# Side-chain replacements in a nanobody against an ArsC family protein

The target was an ArsC family protein from Alphaproteobacteria: MSMAATMKNNLTIYALKTCDSSKKAISSLRVAGHEVLVVDVRADGVSDDLLASWLALHGADVMINRKSTTWRNFDEATKAESPLALLRAHPTLMKRPVIVDGDHVHVGWGKDVQTAFSI

The starting binder was a nanobody (VHH): EVQLVESGGGLVQPGGSLTLSCAASGSISSFALLAWYRQAPGKKRELVAGIFGNGSTDYMDSVKGRFTISRDNAKNSVYLQMNSLRAEDTAVYYCAALRVSDSRLKYYWGQGTLVTVSS

Computed backbone of the complex, before any changes:
Amino acid sequence: MSMAATMKNNLTIYALKTCDSSKKAISSLRVAGHEVLVVDVRADGVSDDLLASWLALHGADVMINRKSTTWRNFDEATKAESPLALLRAHPTLMKRPVIVDGDHVHVGWGKDVQTAFSI
Amino acid sequence: EVQLVESGGGLVQPGGSLTLSCAASGSISSFALLAWYRQAPGKKRELVAGIFGNGSTDYMDSVKGRFTISRDNAKNSVYLQMNSLRAEDTAVYYCAALRVSDSRLKYYWGQGTLVTVSS
Repeated sequence: MSMAATMKNNLTIYALKTCDSSKKAISSLRVAGHEVLVVDVRADGVSDDLLASWLALHGADVMINRKSTTWRNFDEATKAESPLALLRAHPTLMKRPVIVDGDHVHVGWGKDVQTAFSI
Repeated sequence: EVQLVESGGGLVQPGGSLTLSCAASGSISSFALLAWYRQAPGKKRELVAGIFGNGSTDYMDSVKGRFTISRDNAKNSVYLQMNSLRAEDTAVYYCAALRVSDSRLKYYWGQGTLVTVSS
């Protein structure tokens, strides 16, 4: 099996429409020949079972963007809520993009993720 | 391969209590998430309660203070104590477990147990 054959996957990308990293990821993956379905996390939502699985896999420190204005505006009581409750209520808090490739889940568009797709 | 078998569902009056049990065919100590989900007729499946590998818990808002998830690793079992039951808690309840290996996700699901809250 060639590397080119294994790179053509059906991907689901969870993102916000205005996120530059997500736009770059989507474009690069489509140019590489992947079939990409984009889910706008604000408009379409993310199910509890998906959010829970991403938190279990990557942890809250990866999944929650604590440098966001949304996070900085929370009081301490809100910051102490469970990570799942926070992401359920505040989609803009989630690190983006989340790229689902079968049972593999990648977060962001850094070098490690780009290397996973041979980009 | 892990099998999950739920028990303890049944008919209960409003204000009553039930304990749901989920027996696993193997060790539960390594699962990244152990959870109870429910699905009422005409509704999406929703996470009721979860306990992550690090010990943290999450509950949907409508069950906080009434339901408690717990586990007993020695008995390979997960429990949901349901108190102060309401009609809107009527649903099929599913035990779920999530294993993570090499950044891959594997969900295991039970067959479900029906809880009916009615006079």

All structures and binding outcomes were computed, and none was measured experimentally. Residues are numbered sequentially along each chain, not by an antibody scheme.

The site comprised a helical face from Asp48 to Leu57, a patch formed by Ser82, Leu84 and Arg88, and a loop entering a strand at Asp103 and His104. The nanobody's framework and all three binding loops (CDRs) met the helical face, while CDR2 also reached the patch and CDR3 the strand. Each trial made one replacement in the template, the best design up to that point.

## Trial 1: Leu105Lys

Leu105 in CDR3 rested against target Leu57 and shared a backbone hydrogen bond with target Asp103. Leu105Lys was expected to weaken the complex and was not kept. The variant could not be placed reliably on the target, but a charged amine probably suited these nonpolar surroundings poorly.

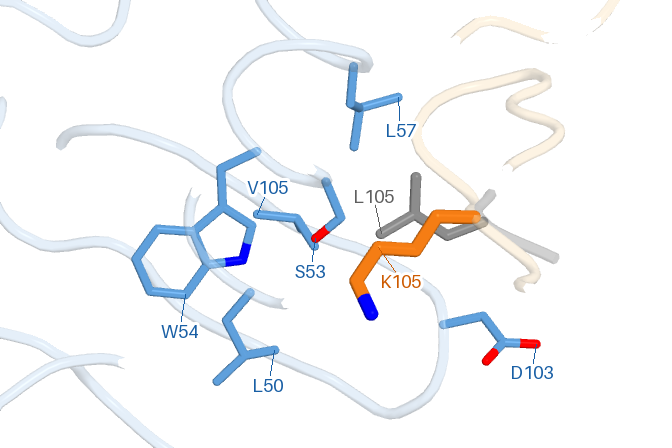
Leu105Lys is shown with the old side chain in gray, the new one in orange, and target Leu50, Ser53, Trp54, Leu57, Asp103 and Val105 in blue. The close-ups each come from a single predicted structure, whose polar contacts are dashed; the discussion ignores those that don't recur across predictions.

## Trial 2: Leu105Met

The same leucine, beside target Leu57 and Asp103, was replaced with methionine. The prediction classed Leu105Met as affinity-enhancing, and it became the template. Met105 retained the backbone bond and lay against target Ser53 and Val105, while binder Leu33 loosened from target Ala52. An unbranched, flexible chain may have fitted better between helix and strand while remaining nonpolar.

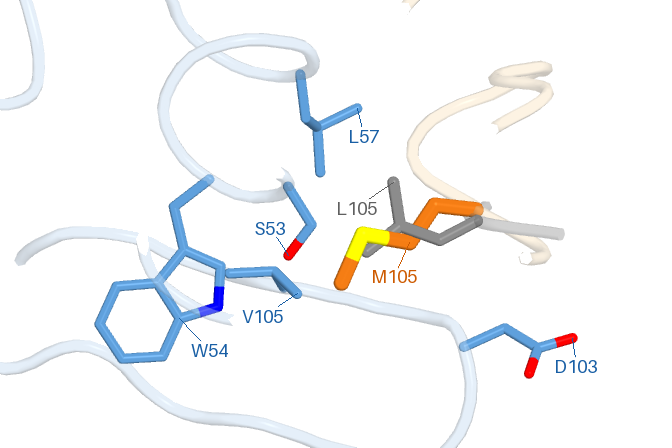
Leu105Met is shown with target Ser53, Trp54, Leu57, Asp103 and Val105.

## Trial 3: Leu33Asp

Leu33 in CDR1 now only grazed target Ala52 and Ala56. The Leu33Asp variant was predicted to bind far less strongly than the template. No dependable binding geometry emerged, although the two alanine methyl groups would offer a carboxylate nothing in return for lost water.

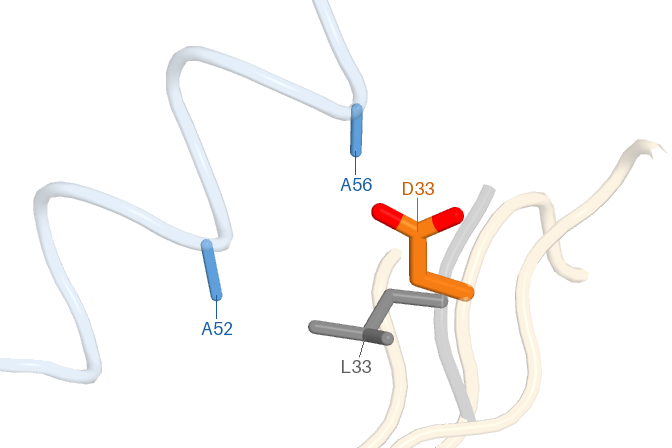
Leu33Asp is overlaid on the template's pose, with target Ala52 and Ala56.

## Trial 4: Tyr107Asp

Tyr107 in CDR3 contacted target Asp49 and Ser53 and hydrogen-bonded to the Asp49 backbone. Modelling Tyr107Asp suggested poorer binding. The aspartate made no lasting contact and may have been repelled by target Asp49. Elsewhere, binder Leu33 regained target Ala52, binder Tyr37 hydrogen-bonded to target Asp49, and binder Met105 exchanged target Val105 for Leu57.

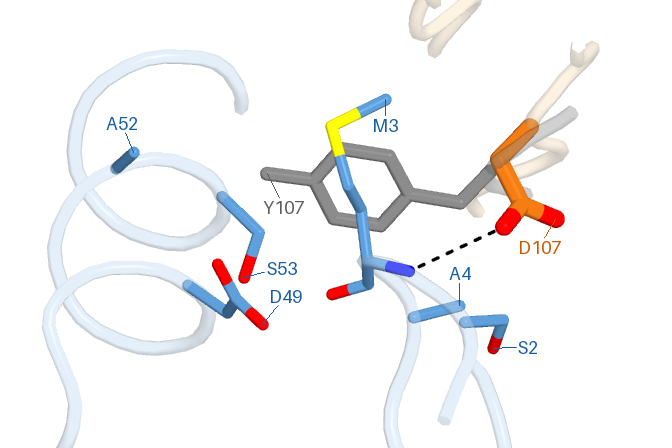
Tyr107Asp is shown with target residues including Asp49, Ala52 and Ser53.

## Trial 5: Val100Tyr

Val100 in CDR3 made a hydrophobic contact with target Leu57. In the Val100Tyr variant, the binder's computed hold on the target was much weaker. Its placement was uncertain, but the aromatic ring was plausibly too large for a space that suited valine.

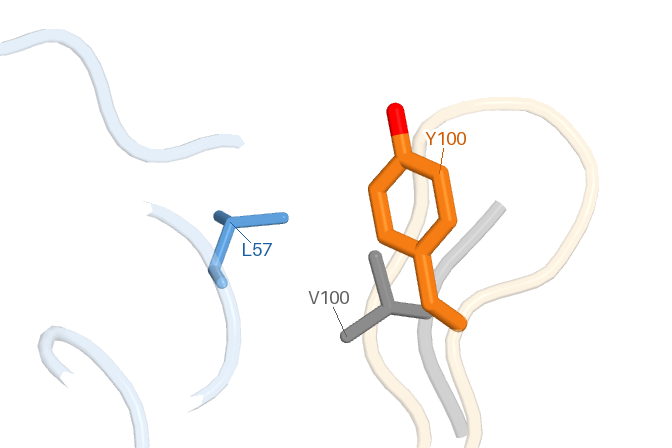
Val100Tyr is shown with target Leu57.

## Trial 6: Tyr107Leu

Leucine replaced binder Tyr107, which lay against target Asp49 and Ser53. Tyr107Leu was expected to weaken the complex greatly. New contacts could not be assigned with confidence. Leucine has neither the ring nor the hydroxyl, so hydrophobicity alone appeared insufficient here.

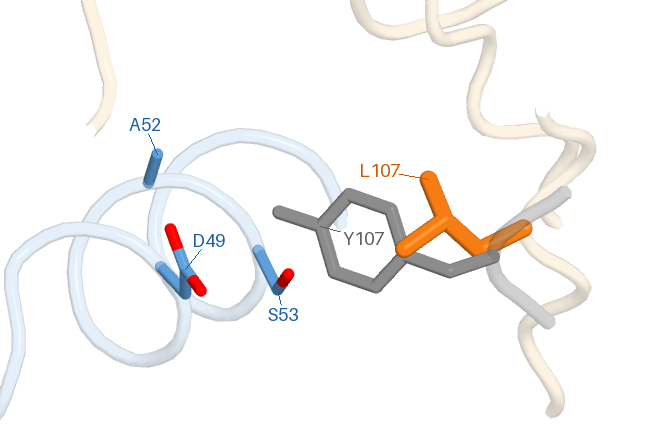
Tyr107Leu is shown with target Asp49, Ala52 and Ser53.

## Trial 7: Tyr107Thr

Threonine took the place of the same tyrosine, the hydrogen-bond partner of the target Asp49 backbone. The computed classification of Tyr107Thr was affinity-reducing. The bound arrangement was unresolved. Threonine retains a hydroxyl, but probably held it too close to the binder backbone to reach the target.

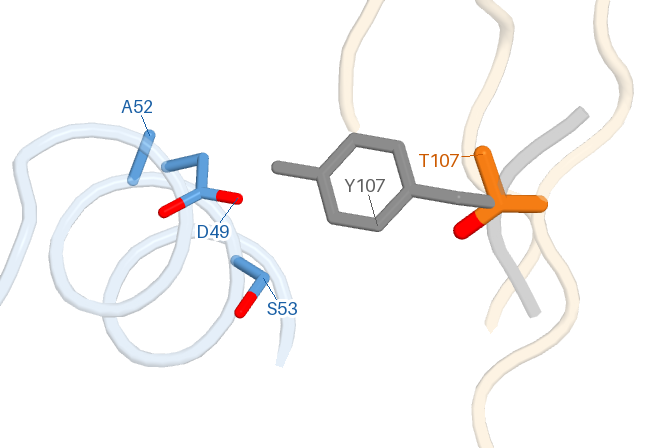
Tyr107Thr is shown with target Asp49, Ala52 and Ser53.

## Trial 8: Tyr107Met

Binder Tyr107, spanning target Asp49 and Ser53, was changed to methionine. In the model, this variant seemed to bind far less strongly than the template. It adopted no trustworthy orientation. Methionine offers length without a hydrogen-bond donor, suggesting that reach alone was also insufficient.

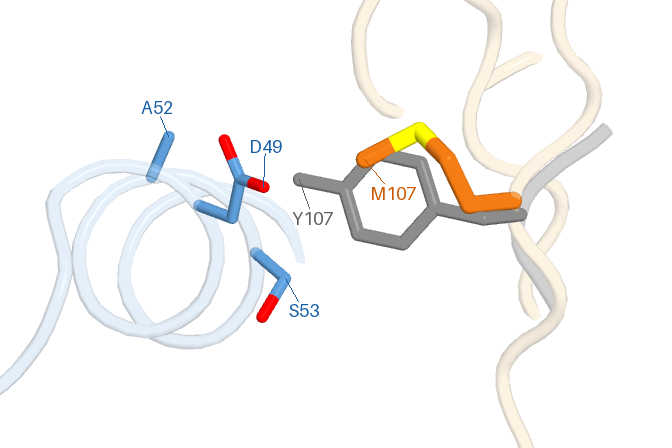
Tyr107Met is shown with target Asp49, Ala52 and Ser53.

## Trial 9: Ala32Val

Ala32 in CDR1 lightly brushed target Ala56. Modelling Ala32Val pointed to poorer binding. No reliable contacts were available to explain this, though two extra methyl groups may have crowded the loop against the helix.

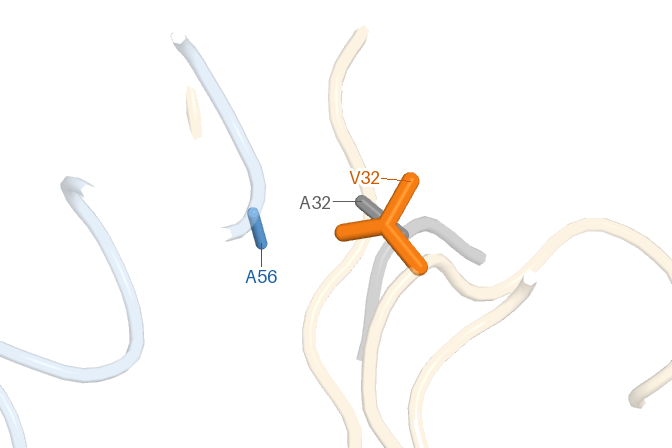
Ala32Val is shown with target Ala56.

## Trial 10: Leu33Val

Binder Leu33, in marginal contact with target Ala52 and Ala56, was shortened to valine. The predicted hold on the target was much weaker. The variant had no well-defined bound position. Together with Leu33Asp, this suggested that both the nonpolar character and the shape of leucine mattered, despite its light contact.

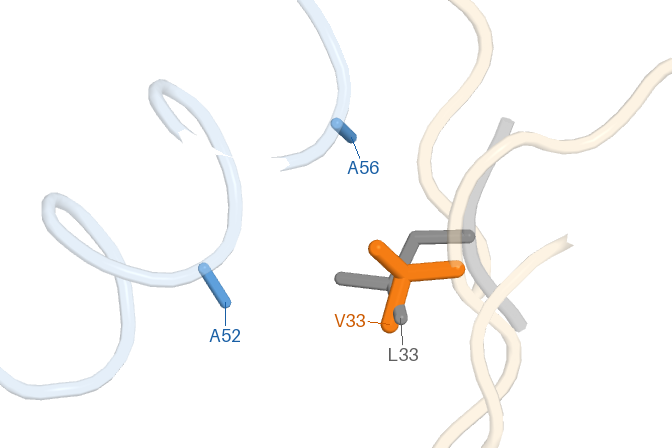
Leu33Val is shown with target Ala52 and Ala56.

## Trial 11: Phe52Tyr

Phe52 in CDR2 covered target Ala52, Leu55 and Ala56. Phe52Tyr was expected to strengthen the complex greatly, and it joined Leu105Met in the template.

Tyr52 stayed against target Leu55 and Ala56 but formed no hydrogen bond to the target. Binder Leu33 closed onto target Ala52, binder Tyr37 hydrogen-bonded to target Asp49, and the backbone of binder Tyr59 bonded to target Arg88. Meanwhile, binder Arg45 lost its salt bridge to target Asp49, and binder Tyr107 lost its hydrogen bond to that residue and its contact with target Ser53. The added hydroxyl may therefore have acted indirectly, by reseating the binder.

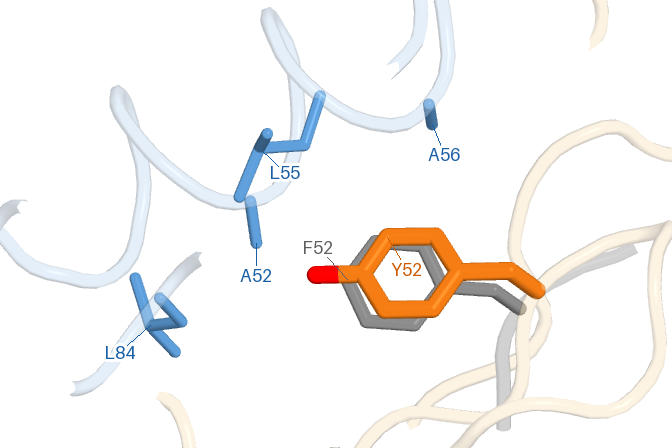
Phe52Tyr is shown with target Ala52, Leu55, Ala56 and Leu84.

## Trial 12: Asp102Gly

Asp102 in CDR3 had no persistent partner on the target. Asp102Gly was predicted to be affinity-enhancing and was carried into the template. Gly102 only skimmed target Leu57. Binder Tyr107 recovered target Ser53, while binder Tyr37 lost its hydrogen bond to target Asp49 and binder Met105 lost contact with target Leu57. Glycine may have allowed a loop conformation less accessible to residues with side chains.

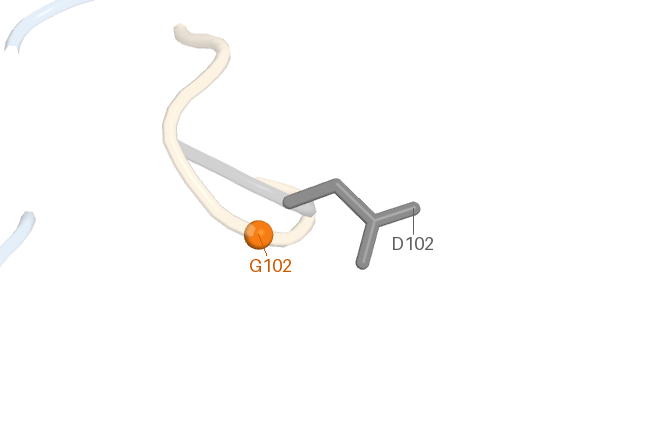
Asp102Gly is shown with no target residue close enough to be drawn.

## Trial 13: Leu98Trp

Leu98 in CDR3 sat against target Ser53. The Leu98Trp variant was computed to bind far less strongly than the template. No convincing complex was obtained, possibly because the bulky indole could not fit against the helix.

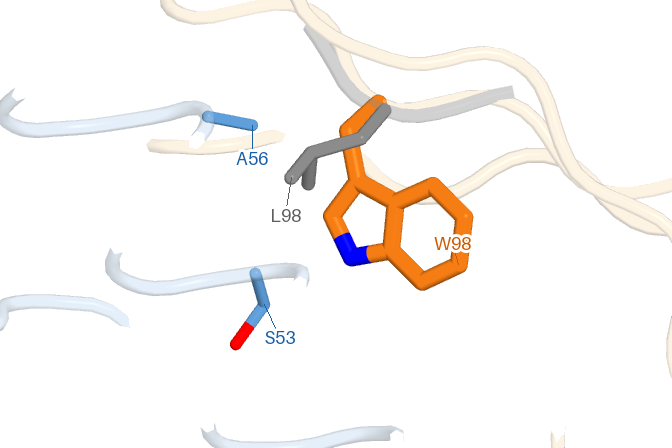
Leu98Trp is overlaid on the template's pose, with target Ser53 and Ala56.

## Trial 14: Thr57Val

Thr57 in CDR2 made a glancing contact with target Ser82. Modelling Thr57Val suggested essentially unchanged binding, and the template was retained. Val57 had no stable target contact, while binder Tyr52 added one with target Ala52. Exchanging a hydroxyl for a methyl apparently mattered little at this peripheral position.

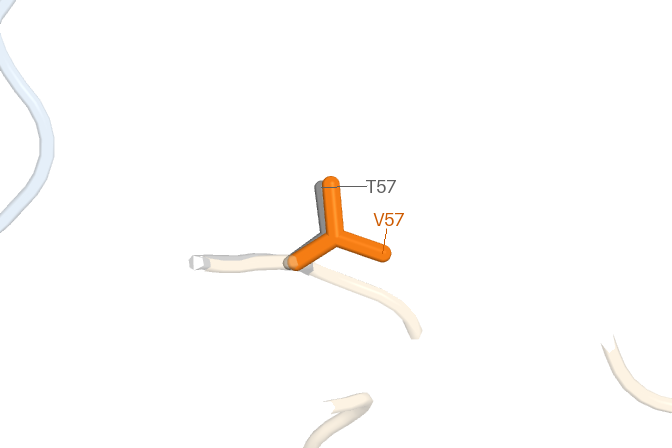
Thr57Val is shown with no target residue near enough to appear.

## Trial 15: Tyr107Arg

In the current template, binder Tyr107 leaned on target Ser53 alone. With Tyr107Arg, the modelled hold on the target was about the same, so tyrosine stayed. Arg107 formed a salt bridge with target Asp49, which also regained its hydrogen bond from binder Tyr37. These bonds may have offset the lost packing. Arginine, like tyrosine, combines reach with a hydrogen-bond donor, unlike the other residues tried here, although those were assessed in an earlier template.

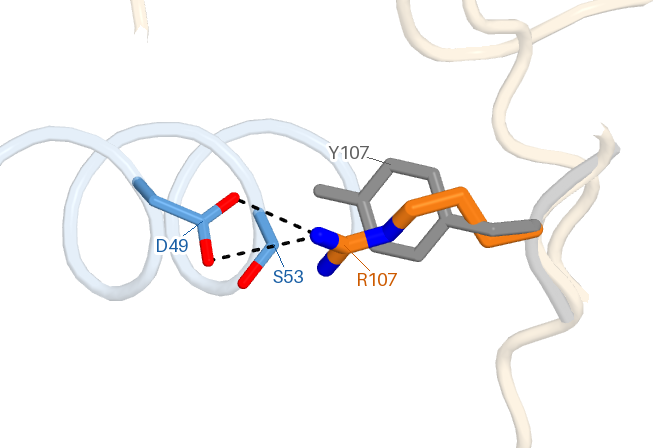
Tyr107Arg is shown with target Asp49 and Ser53.

## Trial 16: Gly102Leu

Binder Gly102 lay just within reach of target Leu57. Gly102Leu was expected to weaken the complex greatly and was not kept. Leu102 scarcely met target His104, and binder Tyr107 left target Ser53. Binder Tyr37, Tyr52 and Met105 gained interactions with target Asp49, Ala52 and Leu57, respectively, so the contacts did not explain the size of the loss. A loop preference for glycine would fit both trials at this position.

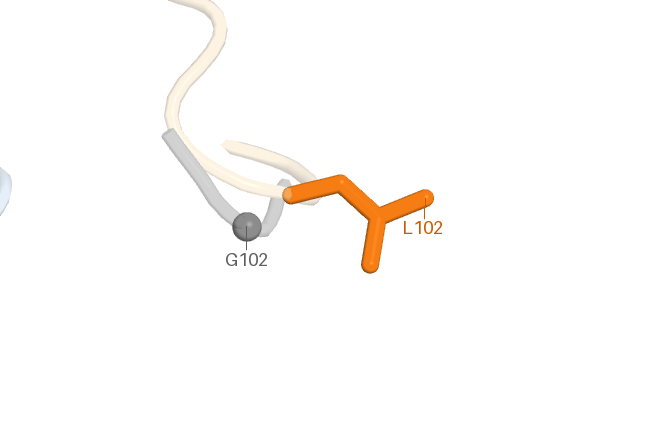
Gly102Leu is shown with no target residue close enough to be drawn.

## Phe52Tyr/Asp102Gly/Leu105Met

The best design combined Phe52Tyr/Asp102Gly/Leu105Met: EVQLVESGGGLVQPGGSLTLSCAASGSISSFALLAWYRQAPGKKRELVAGIYGNGSTDYMDSVKGRFTISRDNAKNSVYLQMNSLRAEDTAVYYCAALRVSGSRMKYYWGQGTLVTVSS

It ranked far above the starting design in predicted binding, and its interface was modelled with confidence.

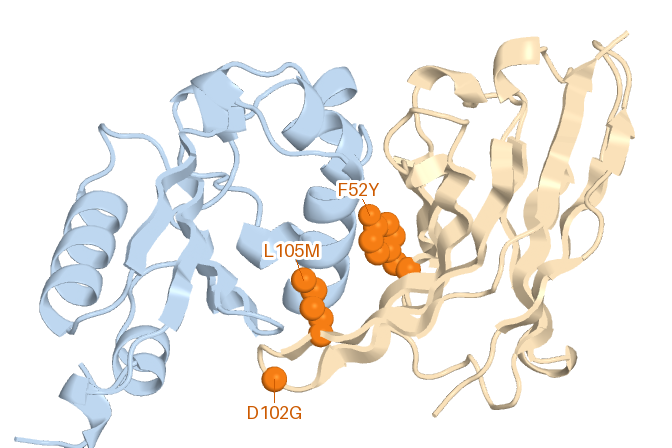
The whole final complex is shown with the target in pale blue, the binder in pale orange, and side chains that differ from the start as orange spheres.

## What the predictions favored

Along the target helix, the predictions favored closely fitted, largely nonpolar side chains. Binder Ala32 met target Ala56, binder Leu33 met target Ala52, and binder Leu98 and Val100 met target Ser53 and Leu57, respectively. Tyrosine was preferred to phenylalanine at binder position 52, over target Leu55 and Ala56, and methionine to leucine at binder position 105, between target Ser53 and Val105. Binder position 102 did best with glycine, and position 107 with a long, polar-tipped residue, either tyrosine or arginine.

The surrounding contacts came from positions that were not varied. Framework Tyr37 and Leu47 covered target Asp49, binder Asp58 hydrogen-bonded to target Ser82, and binder Tyr59 and Asp61 engaged target Arg88. Binder Ser103 hydrogen-bonded to target His104 and Val105, and binder Arg104 formed a salt bridge with target Asp103.

The predictions disfavored added bulk at binder positions 32, 98, 100 and 102, aspartate or valine at 33, lysine at 105, and short, acidic or purely nonpolar side chains at 107. Light contact did not make a position safe to change, as positions 32, 33 and 102 showed.